Changing a three-helix minibinder against a bacterial dUTPase

The most distinctive residue of this site is a leucine of the target, set on a loop just before two serines and a glutamate: a greasy contact point with polar neighbours. The target is deoxyuridine 5'-triphosphate nucleotidohydrolase (dUTPase) from Bacteroides thetaiotaomicron, an enzyme that helps keep uracil out of DNA. Complex structures and binding outcomes alike are computed here, not measured.

Target sequence: MNVQVINKSKHPLPAYATELSAGMDIRANLSEPITLAPLQRCLVPTGIYIALPQGFEAQVRPRSGLAIKKGITVLNSPGTIDADYRGEVCIILVNLSSEPFVIEDGERIAQMVIARHEQAVWQEVEVLDETERGAGGFGHTGRG

Starting binder sequence: SDFEEERDKLFSSIAPLDEEEYKELLKVFEKNLPKNRKYFEEQGEKFKSDKDFLKFVRKKLAEQ

Predicted structure:
């Protein structure tokens, strides 16, 4: 699908690695490196601005290499980009390791996935229908 | 456990991972937890348990 984008960064637009990739890598757009200390968070600008079509959102996810090898992950908020958001896409990184991590300009720091969504229209009830899963951590109900 | 409950609260604030990536990140975090706790104790912090340390971490990550 077509998504309008403004690139105010020093770097190429985000791209999918393959035609089968669900997400595209997002790069840091920095004038100087950021050192992210253990158990700290930082806001990383990307220089990217997008306009999603109605019914779509952008999900920001950690890069698995950074998570698995370096303990660098992404906070969930503001991990979702709504269709009416016009501000810069920014990534909040967290260091869950015990070693400092240096974020360099142009480094691929997160993954963005474009996804369709629906808005709920509430149908208020007193009792919910049963499912095989039930209420999650309270156990499992079978099918009747 | 109380520790696992507090750990899960901390991890509810990170962006979604698939199951395998989540397990690996959890391993990295838990492997580093003793060193990180010791670092803050050396800076003058006091923790009654690893659970208490996780509450501190959660608050610290919420601050700007």
């Amino acid at each position: 699908m077509n998504v309008q984008v403004i690139n105010k960064s020093k770097h190429p637009l985000p791209a999918y690695a393959t035609e089968l990739s669900a997400g595209m890598d997002i790069r840091a757009n920095l004038s100087e490196p950021i050192t992210l200390a253990p158990l700290q968070r930082c806001l990383v600008p990307t220089g990217i601005y997008i306009a999603l079509p109605q019914g779509f959102e952008a999900q920001v996810r950690p890069r698995s290499g950074l998570a698995i090898k370096k303990g660098i992950t992404v906070l969930n908020s503001p991990g979702t980009i709504d269709a009416d958001y016009r501000g810069e896409v920014c990534i909040i990184l967290v260091n869950l390791s015990s070693e400092p991590f240096v974020i360099e300009d142009g480094e691929r720091i997160a993954q963005m996935v474009i996804a369709r969504h629906e808005q709920a229209v509430w149908q208020e009830v007193e009792v919910l229908d049963e499912t095989e899963r039930g209420a999650g951590g309270f156990g499992h109900t079978g099918r009747g | 456990s109380d520790f696992e409950e507090e750990r899960d609260k901390l991890f509810s604030s990170i962006a979604p991972l698939d199951e395998e990536e989540y397990k690996e990140l959890l391993k990295v975090f838990e492997k580093n937890l003793p060193k990180n706790r010791k670092y803050f104790e050396e800076q003058g912090e006091k923790f009654k348990s690893d659970k208490d340390f996780l509450k501190f971490v959660r608050k610290k990550l919420a601050e700007q």

That leucine is Leu96. In the starting model, binder residues Phe11, Leu25 and Phe29 all rest against it. Beside it, binder Lys35 forms a salt bridge with target Glu99, and binder Asn32 and Asn36 reach target Ser97 and Ser98. Target Leu39 takes binder Phe40, Phe53 and Val57. At the other edge, the binder's first loop runs along target Thr73 to Asn76, held partly by backbone hydrogen bonds. Each step below makes its change on the running best.

1. The first step is Ser13Leu, at the end of the binder's helix 1. The Ser13Leu variant is likely to bind the target far more avidly than the starting design, so it becomes the running best. The backbone hydrogen bond between residue 13 and target Asn76 is there before and after, while binder Asn32 loses a hydrogen bond to the backbone of Ser98. The listed contacts therefore don't explain the gain; perhaps a greasy side chain simply suits this spot better than a hydroxyl.

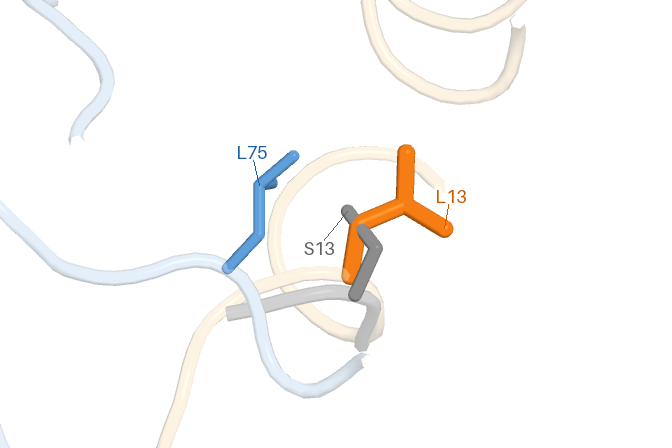
Close-up of Ser13Leu with target Leu75; the old side chain is gray, the new one orange and the target blue. Dashes in these pictures mark polar contacts in a single prediction; the description keeps to bonds found in a majority of the models.

2. The next change is Phe29Trp, in the middle of helix 2. Where Phe29Trp is made, this binder's affinity is predicted to slip badly, and Phe29 stays. Phe29 lies against target Leu96; with tryptophan, the model no longer places the binder reliably, so no new contacts can be read. The larger indole may be too big for the space phenylalanine fills.

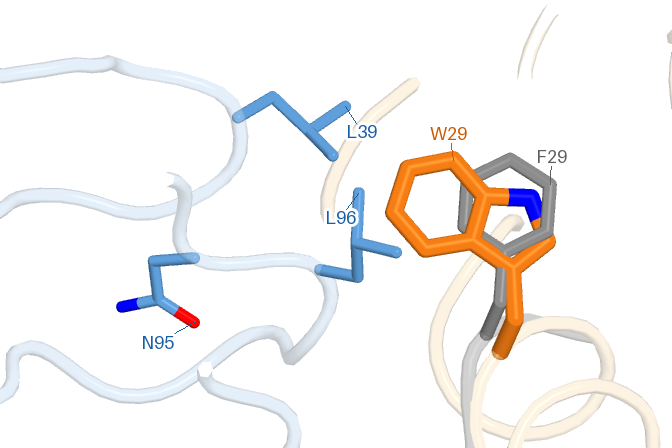
Close-up of Phe29Trp, laid onto the earlier design's pose, with target Leu39, Asn95 and Leu96.

3. This step pairs Ile14Thr with Ala15Trp, neighbours in the loop after helix 1. Under the double variant, interaction with the target is expected to be strongly disfavoured, and neither change is kept. Ile14 touches target Thr73, while Ala15 touches Pro62 and Val74 and shares a backbone hydrogen bond with Val74. The variant has no dependable placement. One change removes grease and the other adds great bulk, and the pair can't say which matters more.

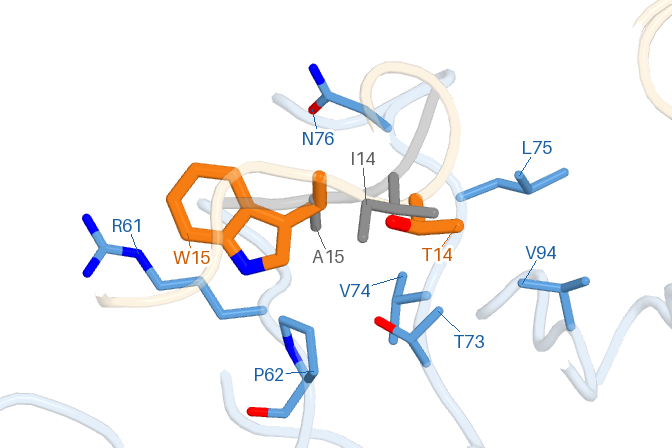
Close-up of Ile14Thr and Ala15Trp, laid onto the earlier design's pose, with target residues including Pro62, Thr73 and Val74.

4. Here the change is Ile14Leu, in the same loop. With Ile14Leu, the predicted hold of the binder on the target tightens, and the variant becomes the running best. Leucine keeps isoleucine's contact with target Thr73. Elsewhere, binder Glu20 now meets Ile68 and Glu21 meets Ala67, while Asn32 loses Ser97. The two side chains are equally greasy and differ only in branching, so the benefit may come from a small resettling of the helix 2 contacts.

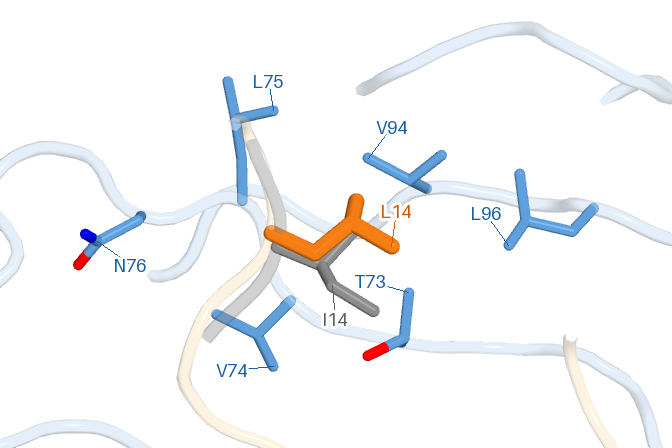
Close-up of Ile14Leu with target residues including Thr73, Val74 and Leu96.

5. Ala15Ser comes next, one residue along. If we introduce Ala15Ser, what we should see, by prediction, is looser binding, so alanine stays. Serine keeps both the packing and the backbone hydrogen bond with target Val74, and its side chain adds a hydrogen bond to the backbone of Val60. Binder Asn32 regains Ser97, but Glu21 loses Ala67. The extra hydrogen bond doesn't pay for itself, possibly because a polar group is costly to bury here.

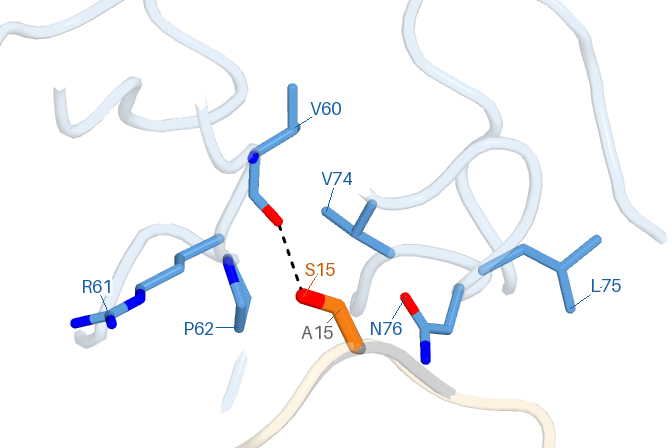
Close-up of Ala15Ser with target residues including Val60, Pro62 and Val74.

6. Phe53Met moves to helix 3. In the Phe53Met variant, the modelled interaction with the target is weakened, and the change is dropped. Phe53 packs against target Leu39, whereas methionine makes only marginal contact with it. Asn32 picks up Ser97 without making good the loss. Methionine is greasy too, so the likely shortfall is the broad aromatic face.

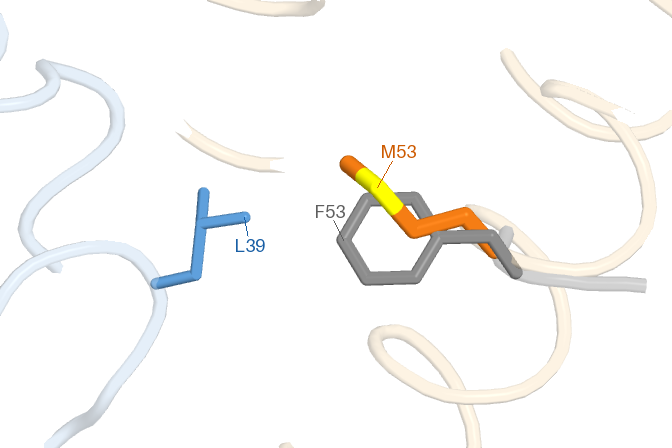
Close-up of Phe53Met with target Leu39.

7. Leu61Gln lies near the end of helix 3. The Leu61Gln variant is likely to bind the target far less avidly than the running best, and leucine is retained. Leu61 packs on target Gln40 and Val94, and its backbone hydrogen-bonds to Arg41. With glutamine, the model gives no trustworthy position for the binder. A polar amide is probably a poor partner for Val94.

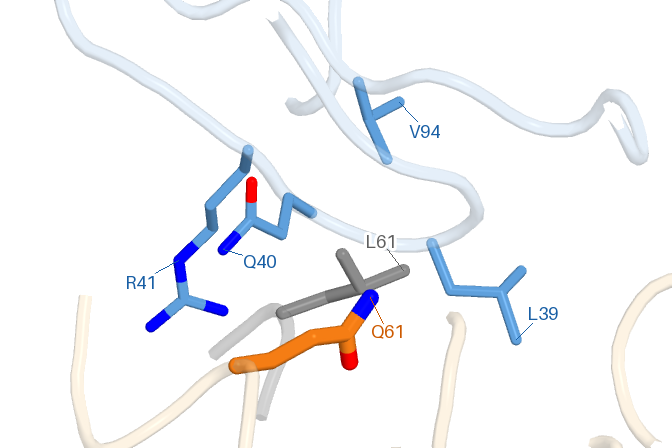
Close-up of Leu61Gln with target Leu39, Gln40, Arg41 and Val94.

8. Two changes in helix 2 arrive together: Glu21His and Leu25Trp. Where Glu21His and Leu25Trp are made, this binder's affinity is predicted to slip sharply, and both are set aside. Glu21 hydrogen-bonds to target Ser64 and touches Ala67 and Ile68; Leu25 sits among Ala67, Gly71, Thr73 and Leu96. Neither new residue can be placed with confidence. Tryptophan's size is a plausible problem, but the pair leaves the blame unassigned.

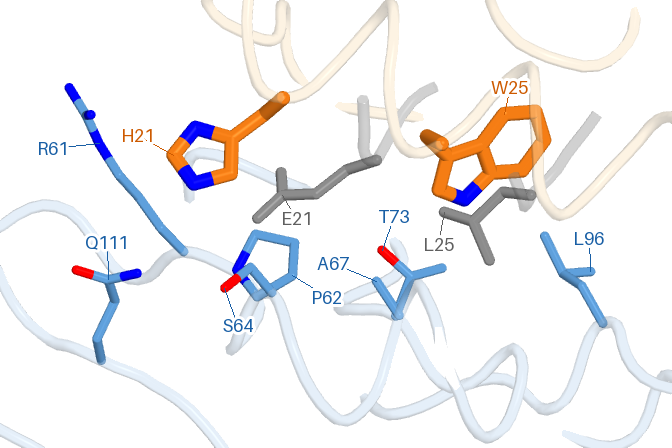
Close-up of Glu21His and Leu25Trp with target residues including Ser64, Ala67, Thr73 and Leu96.

9. Leu25Phe tests the second of those positions alone. Under the Leu25Phe variant, interaction with the target is expected to be strongly disfavoured, and Leu25 remains. The leucine's four neighbours are the same as before, and again the replacement yields no reliable arrangement. Even a ring smaller than tryptophan's seems too bulky for this pocket.

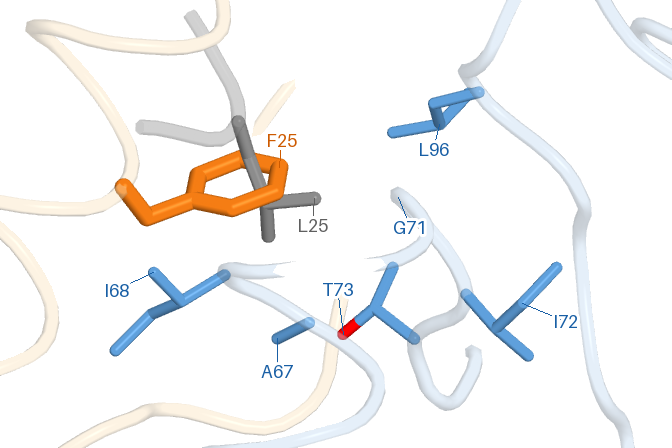
Close-up of Leu25Phe with target residues including Ala67, Gly71, Thr73 and Leu96.

10. Glu24Arg sits one residue earlier in helix 2. With Glu24Arg, the predicted hold of the binder on the target loosens greatly, and the change is not carried forward. Arginine still packs on target Ile68, as glutamate does. Around it, however, Glu20 loses Ile68, and Glu21 loses both its hydrogen bond to Ser64 and its contact with Ala67; Asn32 gains Ser97. A positive charge may sit badly near the target's Lys69 and Lys70.

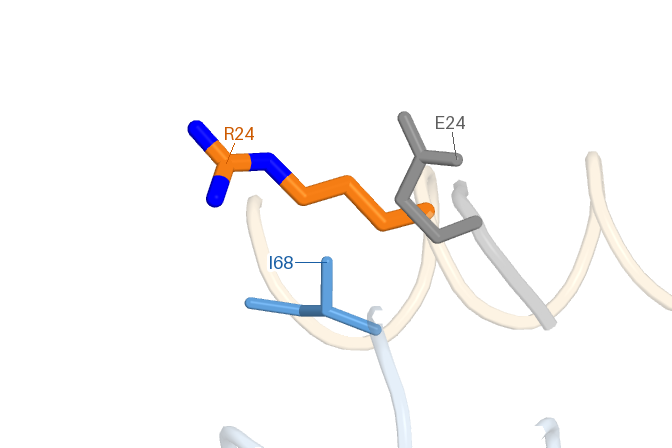
Close-up of Glu24Arg with target Ile68.

11. Phe29Trp returns, now on a background that carries Leu14. If we introduce Phe29Trp, what we should see, by prediction, is much looser binding, so phenylalanine stays again. In this background Phe29 touches target Leu39 as well as Leu96, and tryptophan once more leaves the binder without a settled pose. Excess size remains the simplest reading.

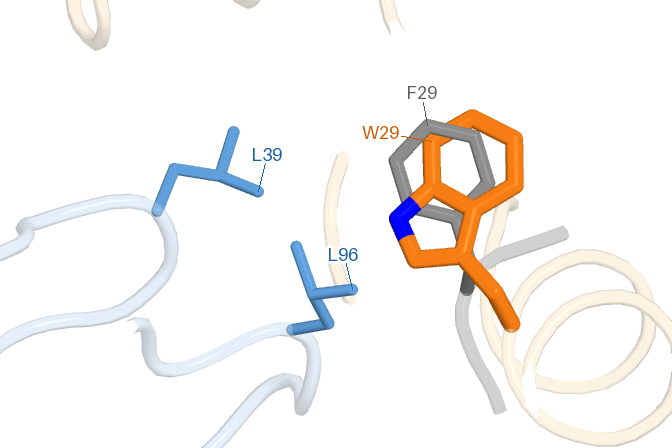
Close-up of Phe29Trp with target Leu39 and Leu96.

12. Ala15Ser also returns, this time with Leu33His in helix 2. In the Ala15Ser and Leu33His variant, the modelled interaction with the target is greatly weakened, and neither change is adopted. Serine hydrogen-bonds to the backbone of Val60 as before and also touches Pro62, but Glu21 loses Ala67, Phe29 loses Leu39 and Leu61 loses Gln40. Residue 33 has no steady contact with the target either way. Ala15Ser alone costs less, so the histidine probably adds to the damage, perhaps by disturbing the binder's own packing.

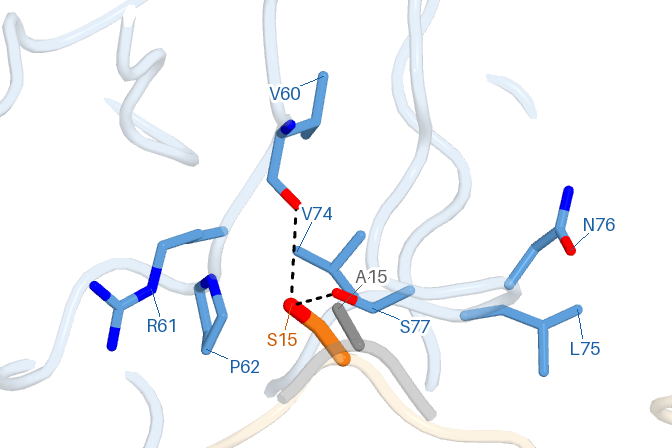
Close-up of Ala15Ser with target residues including Val60, Pro62 and Val74.

13. This step joins Leu14Tyr in the first loop to Glu21Ser in helix 2. The Leu14Tyr and Glu21Ser variant is likely to bind the target far less avidly than the running best, which stands. Leu14 packs on target Thr73, and Glu21 serves Ser64, Ala67 and Ile68. Neither replacement has a dependable position. Tyrosine is bulkier and serine shorter and uncharged; either could hurt, and the pair doesn't separate them.

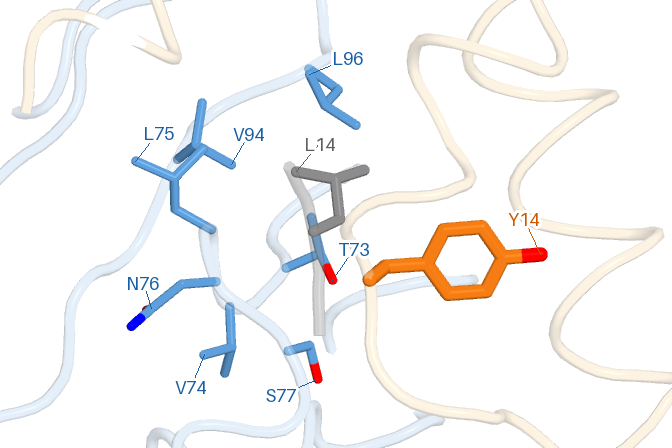
Close-up of Leu14Tyr with target residues including Thr73, Val74 and Leu96.

14. Ala15Leu is combined with Val28Thr, the latter in helix 2. Where Ala15Leu and Val28Thr are made, this binder's affinity is predicted to slip heavily, and both are rejected. Ala15 packs on and backbone-bonds to target Val74, while Val28 packs on Ser97. The model settles on no clear pose for the variant. Added bulk at 15 and added polarity at 28 are both candidate causes.

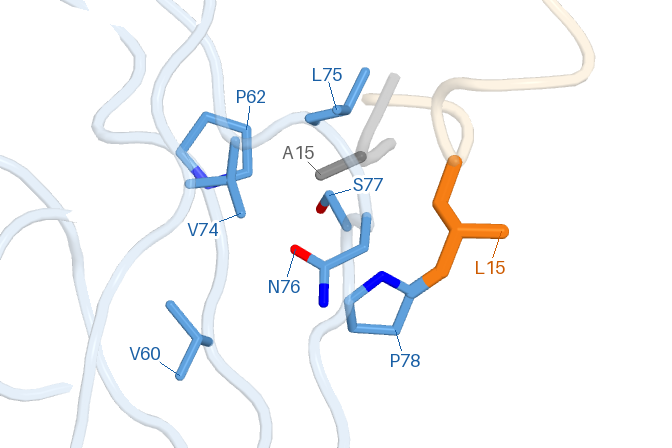
Close-up of Ala15Leu with target residues including Val60, Pro62 and Val74.

15. Glu24Ala and Val28Ile, one helical turn apart in helix 2, are made together. Under the double variant, interaction with the target is expected to be favoured, and both changes join the running best. Alanine still touches target Ile68, and isoleucine keeps Ser97 while adding Gly71. Asn32 gains Ser97, and Glu21 loses Ala67. More greasy surface on this face may help, though the two contributions can't be divided.

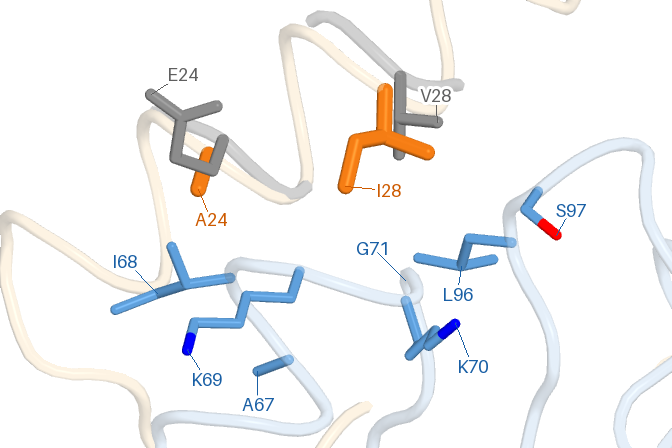
Close-up of Glu24Ala and Val28Ile with target residues including Ala67, Ile68, Gly71 and Ser97.

16. Ala15Leu is now made alone. With Ala15Leu, the predicted hold of the binder on the target loosens, and alanine is kept. Leucine retains the backbone hydrogen bond with target Val74 and touches more of the target: Val60, Arg61, Asn76 and Gly79 as well as Val74. Leu14 also reaches Val94. The contacts, being more numerous, don't explain the loss; crowding is one possibility.

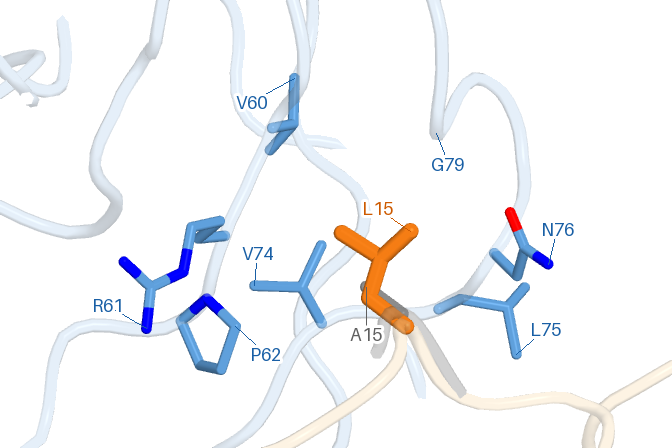
Close-up of Ala15Leu with target residues including Val60, Arg61, Val74 and Gly79.

The overall best is the design from step 15, carrying Ser13Leu, Ile14Leu, Glu24Ala and Val28Ile. It is predicted to bind far better than the starting design.

Final binder sequence: SDFEEERDKLFSLLAPLDEEEYKALLKIFEKNLPKNRKYFEEQGEKFKSDKDFLKFVRKKLAEQ

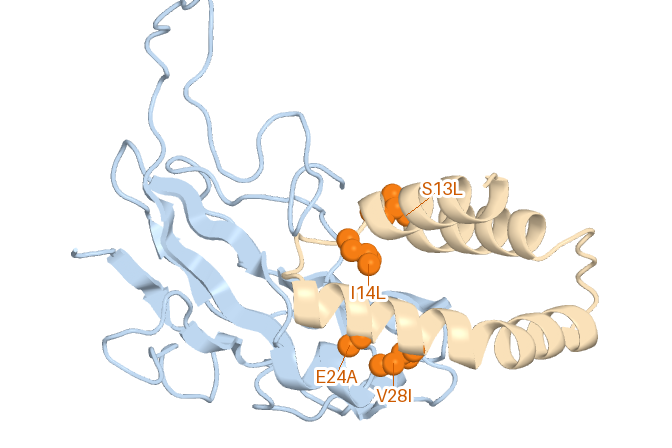
The whole final complex, with the target pale blue, the binder pale orange and the side chains that differ from the start shown as orange spheres.

What this target wants, as far as the predictions go, is a greasy, closely fitted surface with a few polar contacts at its rim. Around target Leu96 and Leu39, they favor phenylalanine at binder position 29, where tryptophan fails twice, and at 53, where methionine is weaker. Position 25 calls for leucine: phenylalanine alone is a large loss. Position 61 also calls for leucine, and glutamine should be avoided.

In the first loop, leucine is favored at 13 and, over isoleucine, at 14. Position 15 wants to stay small and nonpolar: serine and leucine each lose ground there despite gaining contacts, a reminder that more contacts need not mean better predicted binding.

On the helix 2 face near target Ile68, arginine at 24 is disfavoured. Alanine there together with isoleucine at 28 is favored, though only as a pair. Glutamate at 21, which hydrogen-bonds to Ser64, looks worth keeping, but its replacements were only tried alongside other changes. Lys35, which pairs with target Glu99, was never varied; its opposite charge makes it a sensible residue to leave alone.